Editing a nanobody against barstar

The target is barstar, the barnase inhibitor, from Lachnospiraceae: MKNVLLSADGDIKVYSVPDIVEKNLEKIADEFSFEGGLFDVEDFIDWLNKYKYPYKKSVYIETIGCVGDVDELPDQYKNCKWYNF

The starting nanobody, numbered sequentially along its chain, is: DVQLVESGGGLVQAGGSLRVSCAASGRTSRVNGMGWFRQAPGKEREFVAAINLNFGSTYYADSVKGRFTISRDSAKNTVYLQMNSLKPEDTAVYYCAATRLHVNRGTLEEDDYGYWGQGTQVTVSS

Structure prediction before any mutation:
């Protein structure tokens, strides 16, 4: 499990996801977006947990809010992959 | 849905300079990072440089630091790679790449980029 940052033109949310999801985050998130059901981060996580990786579930950690630069992220999240829907 | 077109490659003597460009078109509103990778004959494709299109942060492979500069235009649809002090070892096909990820130190691998150009040849002669 690894942490990733997810946002949808709003608050940045931290999720713990399977290593394979973190490694392929852009590709997997694009797959979800291409299928056309995109409203928020929780819809993506529900889709992961229900249809893609039901036996190794992604979990919510916390909400960071918004930042004006990558350097404004908390130190523990500065090197996490970040996808915005 | 995102198309990338490289230009500016060519033949240059060692110690010379060259600037390559990449224009992005299509559904670019969600492209948050662009960068350059290169592949020499018989080698794996390797990271060269990347830029966060929202925040302007830049990242470079150690082998090109101080010689190459990535930059963007004000519209953020075009990125440039200025290559100075070129060496024969820089000879490669240079690929523009784009991602919907925000670029940081954790997004410098080939797998982080979902959109690719066709490449432009850079040849550095001795």
């Amino acid at each position: 499990m690894k942490n990733v940052l997810l946002s949808a033109d709003g608050d940045i949310k931290v999720y713990s996801v399977p290593d394979i999801v973190e490694k392929n985050l852009e590709k997997i998130a694009d797959e979800f977006s291409f299928e056309g059901g995109l409203f928020d981060v929780e819809d993506f996580i529900d889709w992961l947990n229900k249809y893609k990786y039901p036996y190794k579930k992604s979990v919510y950690i916390e909400t960071i809010g918004c930042v004006g630069d990558v350097d404004e992220l908390p130190d523990q999240y500065k090197n996490c992959k970040w996808y915005n829907f | 849905d995102v198309q990338l077109v490289e230009s500016g490659g060519g033949l240059v003597q060692a110690g010379g300079s060259l600037r390559v460009s990449c224009a992005a078109s299509g559904r670019t509103s969600r492209v948050n990072g662009m960068g350059w990778f290169r592949q020499a004959p018989g080698k794996e494709r390797e990271f060269v440089a990347a830029i966060n299109l929202n925040f302007g942060s830049t990242y470079y492979a150690d082998s090109v630091k101080g010689r190459f500069t990535i930059s963007r235009d004000s519209a953020k649809n075009t990125v440039y790679l200025q290559m100075n002090s070129l060496k024969p070892e820089d000879t490669a096909v240079y690929y523009c790449a784009a991602t919907r990820l925000h670029v940081n130190r954790g997004t410098l691998e080939e797998d982080d980029y979902g959109y690719w150009g066709q490449g432009t040849q850079v040849t550095v002669s001795s």

Every structure and every effect on binding described here comes from computation, not from experiment.

In the first trial, R100→K + D111→E is predicted to improve binding. Both edits lie in CDR3 and preserve charge. Like the arginine, K100 forms a salt bridge with target D30, but it gives up a hydrogen bond to target Y83 and makes a backbone hydrogen bond to target E26. E111, one carbon longer than aspartate, rests against target K23, which D111 only grazed. Either edit could account for the gain, and both are carried forward.

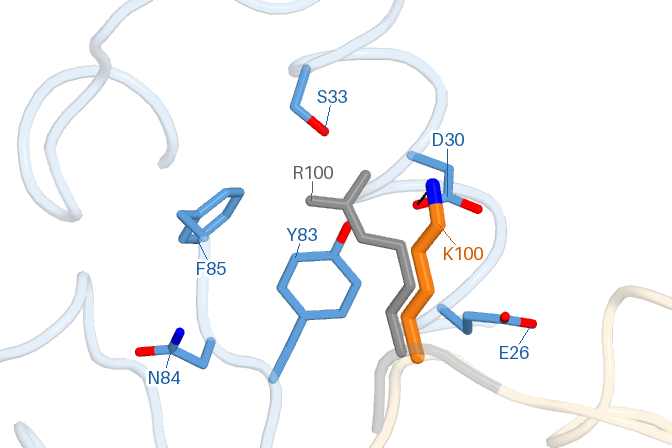
R100→K is shown near target E26, D30 and Y83, with the old side chain in gray, the new one in orange and the target's residues in blue. Dashes in these pictures mark polar contacts in a single prediction; the text goes by what most predictions agree on, which may be fewer bonds.

The variant N32→K + S57→N + N104→T is modelled as strongly affinity-enhancing. In CDR2, S57 hardly reached the target, whereas N57 hydrogen-bonds to target D69 and lies against V70. In CDR3, T104 keeps the asparagine's hydrogen bond to the target's C80 backbone and trades contacts with K78 and N79 for packing on V70 and W82. Threonine plausibly suits this spot because it offers both a hydroxyl and a methyl group. Binder position 32 has no lasting contact before or after. The three edits share the credit and join the best design so far.

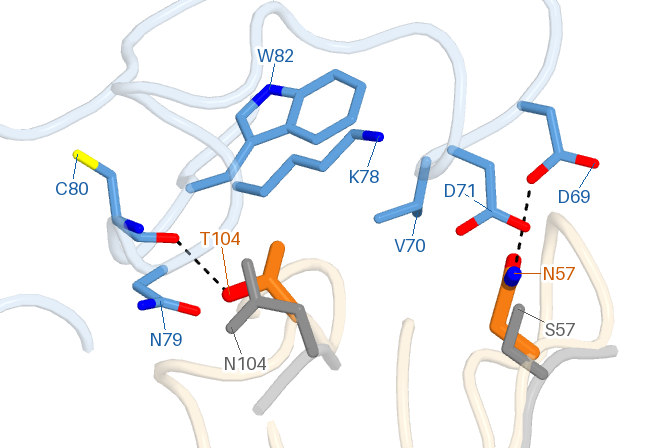
N104→T and S57→N are shown with target D69, V70, C80 and W82.

With K100→R + L101→M + G114→Y, the binder is expected to hold the target much less firmly. M101 keeps the leucine's contacts with target L25, E26 and Y83 and adds W82, while Y114 settles against E26. R100 still pairs with target D30 but no longer packs on E26. Elsewhere, binder R30 loses its hydrogen bond to target Y83, and binder E109 its salt bridge to target K81. These losses may outweigh the additions, and the edits are dropped.

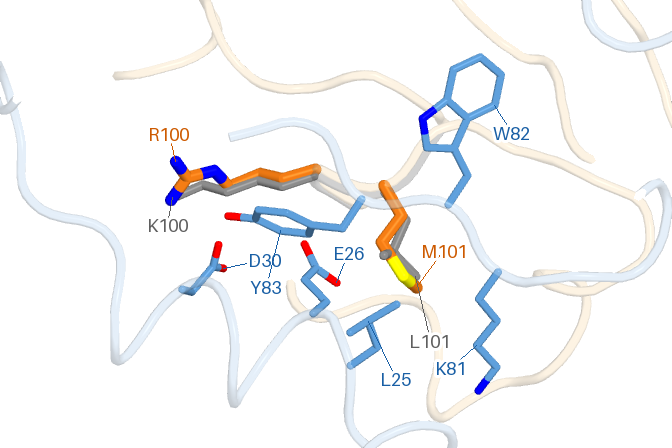
L101→M and K100→R are shown with target L25, E26, D30 and Y83.

Consider F55→T + Y59→S, which tends to worsen predicted binding sharply. The ring of F55, in CDR2, covers target G68, D69, V70 and W82, while the small threonine reaches only D69. S59 loses the tyrosine's faint contact with V70. Binder N52 and N54 gain hydrogen bonds to target D69, but these apparently cannot replace the lost nonpolar packing. Neither edit is kept.

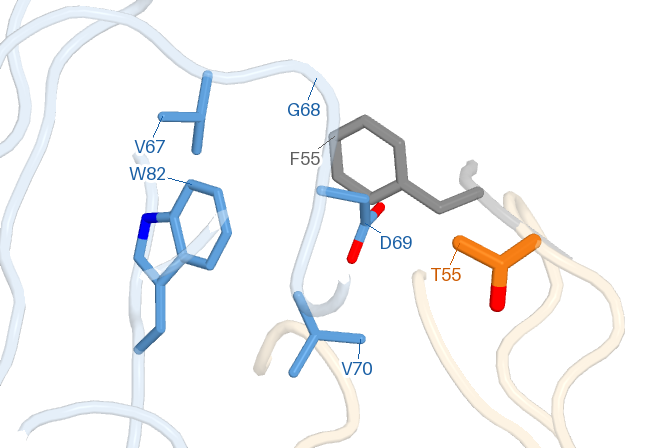
F55→T is shown with target G68, D69, V70 and W82.

The K100→R + L101→G + E111→D variant is predicted to leave the binder far less able to bind the target. It undoes the first trial and removes the leucine side chain that sits against target L25, E26 and Y83. No reliable bound arrangement emerges, so there are no new contacts to read. Since the starting design docks with R100 and D111, glycine at 101 is the likeliest cause. The edits are discarded.

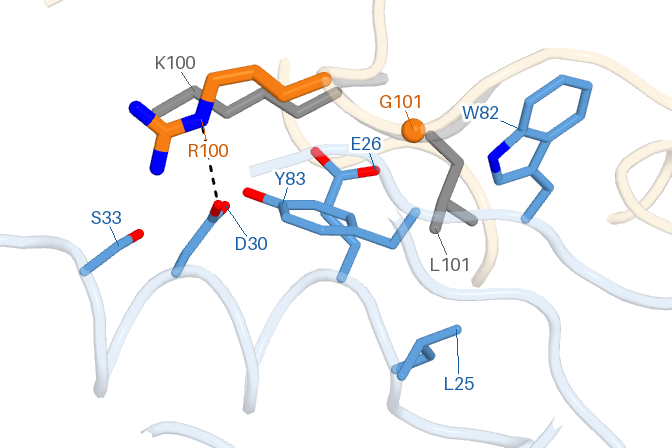
K100→R and L101→G are shown with target L25, E26, D30 and Y83.

F55→R + L101→Y + V103→F greatly weakens predicted binding, and the complex cannot be modelled with confidence. Arginine puts a charge where F55 meets target V70 and W82, tyrosine enlarges the side chain facing target L25 and Y83, and phenylalanine adds bulk where V103 just brushes target V70. Any of these could disturb the fit, and none is retained.

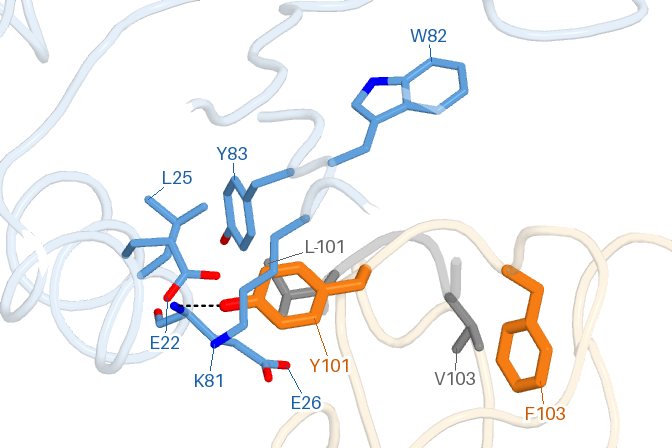
L101→Y and V103→F are shown with target L25, E26, W82 and Y83.

The variant Y59→P + T104→A is computed to be strongly affinity-lowering. Alanine has no hydroxyl, and position 104 loses its hydrogen bond to the target's C80 backbone along with its packing on W82. It still touches V70 and now pairs backbone to backbone with target K78. The whole binder shifts, bringing its D1 near the like-charged target D30. P59 makes no stable contact, but proline may distort the binder's backbone, so the cause is uncertain. Y59 and T104 stay.

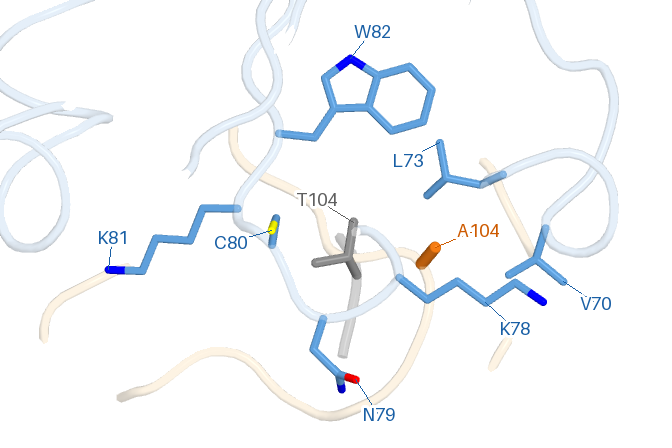
T104→A is shown with target V70, K78, C80 and W82.

With F55→V + G114→R, the modelled binder holds the target far less firmly, and its placement becomes uncertain. Valine is nonpolar but probably too short to span target G68, D69, V70 and W82 as the ring does. Arginine at 114, in CDR3, might seem a good partner for nearby target E26, yet no benefit shows in this combination. Both edits are set aside.

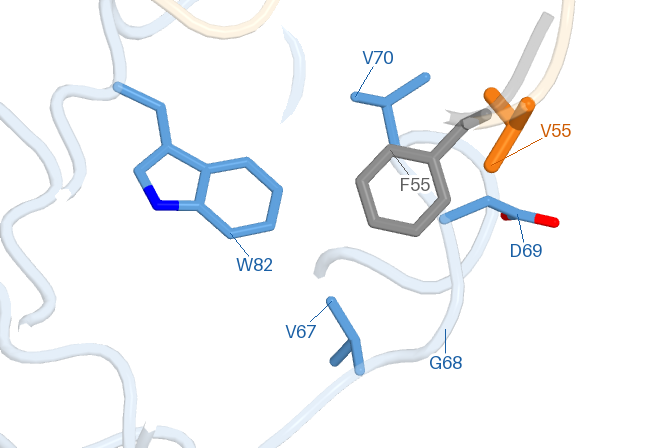
F55→V is shown with target V67, G68, D69, V70 and W82.

Consider G106→K + E111→I, which is expected to worsen binding considerably. G106, in CDR3, skims the target loop holding K78, N79 and K81. Lysine packs against that loop but brings its positive charge close to target K2. I111 touches target N24 in place of K23, and binder E109 loses its salt bridge to target K81. Adding a positive charge and removing a negative one probably suits this lysine-rich region poorly. The pair is not kept.

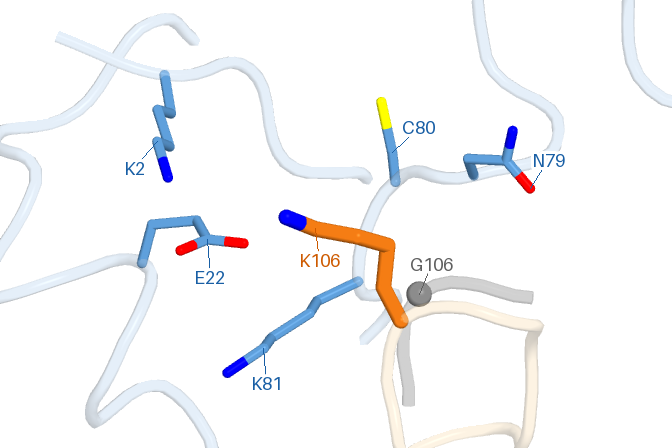
G106→K is shown with target K2, N79, C80 and K81.

The N52→V + L101→F variant is predicted to be much less able to bind the target. V52, in CDR2, gains packing on target V70, and F101 adds K81 to the leucine's target contacts. However, binder T104 comes away from V70, E109 loses its salt bridge to K81, and D112 stops packing on that lysine. The new side chains seem to gain contacts at their neighbors' expense, and the best design so far is unchanged.

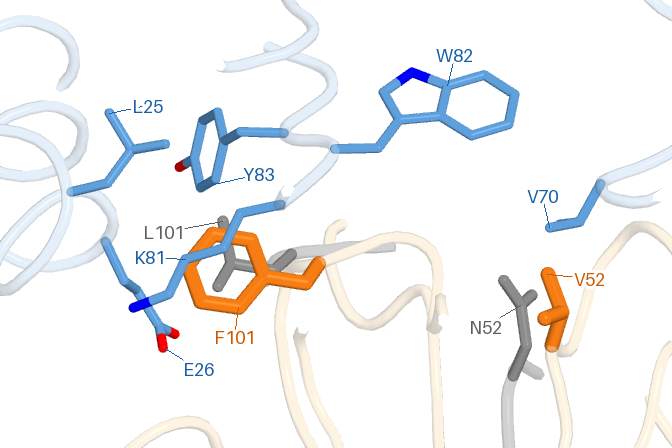
L101→F and N52→V are shown with target L25, E26, V70, K81 and Y83.

N54→I + Y115→V improves predicted binding. Position 54, in CDR2, has no persistent target contact as either residue. Y115, at the end of CDR3, only brushes target E26 and D30, and valine loses even that. The contacts do not explain the gain, which might come from an effect on loop shape. Both edits enter the best design so far.

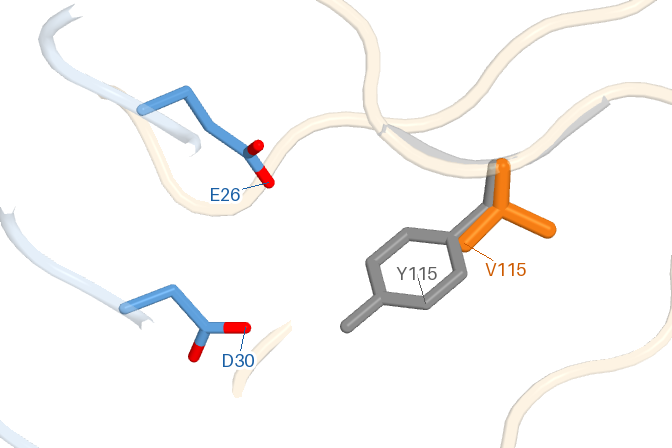
Y115→V is shown with target E26 and D30.

The variant V103→I + D112→Y is modelled as strongly affinity-lowering, with no trustworthy bound structure. Binder D112 packs on target K81 and forms a salt bridge with it, which an uncharged tyrosine cannot do. That looks more disruptive than one extra carbon at 103, on the edge of target V70, although the two effects cannot be separated. Both edits are dropped.

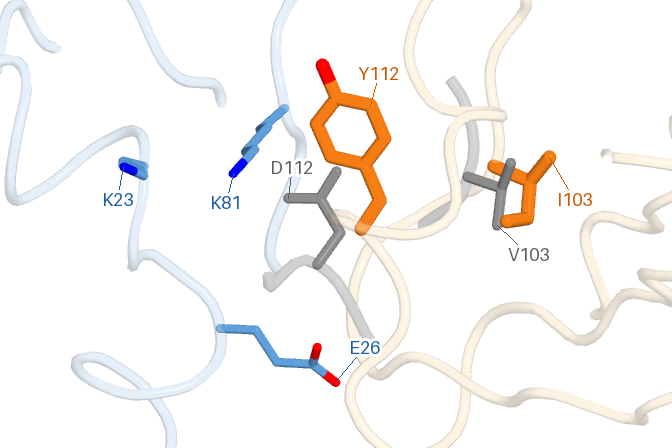
D112→Y and V103→I are shown with target K23, E26 and K81.

With K100→F + L101→T + G114→V, the binder is expected to hold the target much more loosely, and it finds no dependable position. Phenylalanine removes the charge that pairs with target D30, threonine offers less nonpolar surface to target L25 and Y83, and valine restricts a flexible glycine site near target E26. All three edits face the same target helix, and none is carried forward.

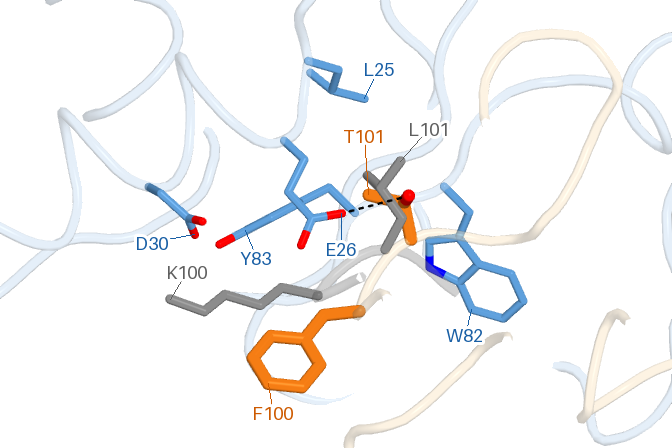
L101→T and K100→F are shown with target L25, E26, D30 and Y83.

Consider R30→K + G106→Y, which tends to reduce computed binding steeply and leaves the docking unresolved. In the best design so far, binder R30 in CDR1 forms a salt bridge with target D30 and a hydrogen bond with Y83. Lysine keeps the charge but lacks the broad guanidinium group that may serve both partners at once. Tyrosine at 106 could also crowd the target loop around N79. The edits are discarded.

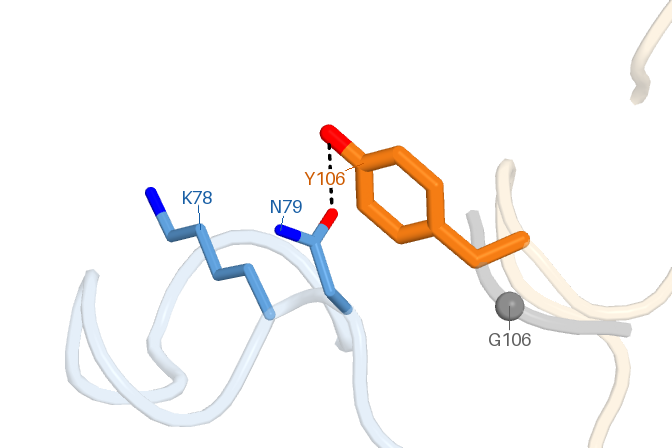
G106→Y is shown with target K78 and N79.

The R30→G + H102→S + G106→N variant is predicted to leave the binder far less able to bind the target. Glycine at binder position 30 loses both of the arginine's interactions. S102, in CDR3, keeps the histidine's backbone hydrogen bond and packing with target W82, though binder T104 slips off that ring. N106 adds hydrogen bonds to target E22 and the N79 backbone, apparently too little to compensate. None of the edits is kept.

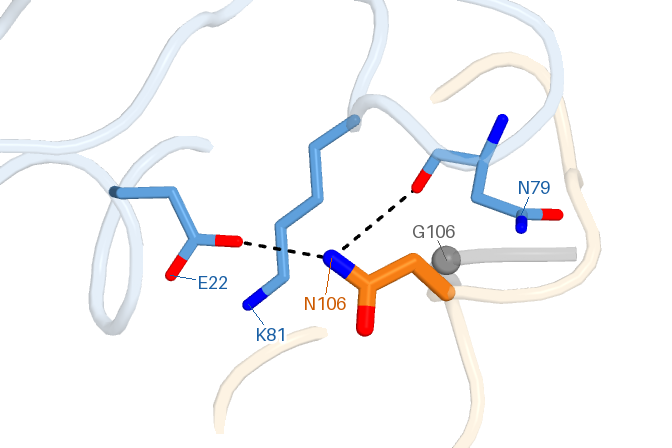
G106→N is shown with target E22, N79 and K81.

F55→R + G114→N markedly weakens predicted binding and yields no credible complex. Arginine could in principle pair with target D69, but it gives up the phenyl ring that covers V70 and W82. Asparagine replaces the glycine beside target E26 and may contribute to the loss. Both edits are set aside.

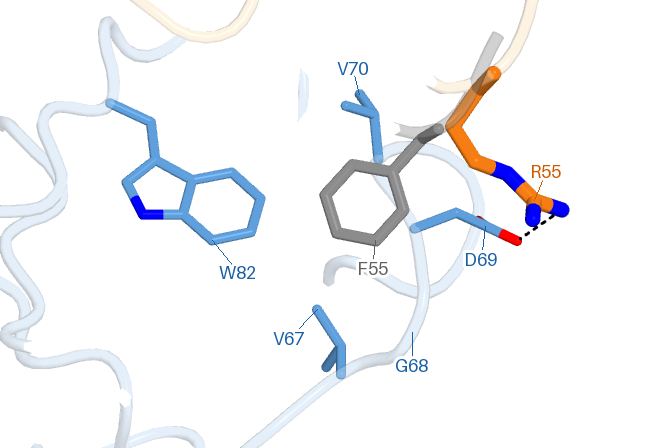
F55→R is shown with target G68, D69, V70 and W82.

The overall best design comes from the eleventh trial and carries N32→K + N54→I + S57→N + R100→K + N104→T + D111→E + Y115→V. Its modelled interface is confident, and it is predicted to bind far better than the starting design.

Its sequence is: DVQLVESGGGLVQAGGSLRVSCAASGRTSRVKGMGWFRQAPGKEREFVAAINLIFGNTYYADSVKGRFTISRDSAKNTVYLQMNSLKPEDTAVYYCAATKLHVTRGTLEEEDYGVWGQGTQVTVSS

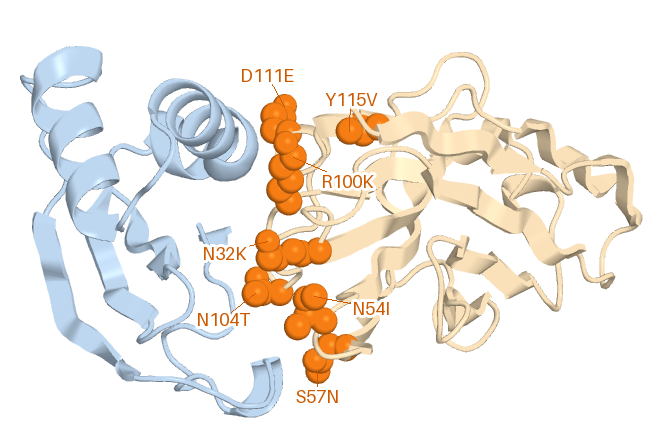
The whole final complex is shown with the target in pale blue, the binder in pale orange and the side chains that differ from the start as orange spheres.

The predictions favor a binder that covers the target's nonpolar surface with well-fitted side chains. An aromatic F55 and a small, hydroxyl-bearing T104 pack on target V70 and W82, while N57 hydrogen-bonds to neighboring D69 and D71. A medium-sized aliphatic L101 lies against target L25, E26 and Y83, and the backbone of H102 pairs with the target strand at W82. Around this core, the predictions favor matched charges: binder R30 and K100 toward target D30, binder E109 and D112 toward target K81, and binder E111 beside target K23.

They disfavor replacing F55 or L101, removing those charges, or adding a positive charge near the target's lysines. Every variant that gives binder G106 or G114 a side chain also fares worse, even when it gains contacts. Because edits always come in groups, these preferences are inferences from recurring patterns, and the most useful check on a new contact is whether the existing ones survive it.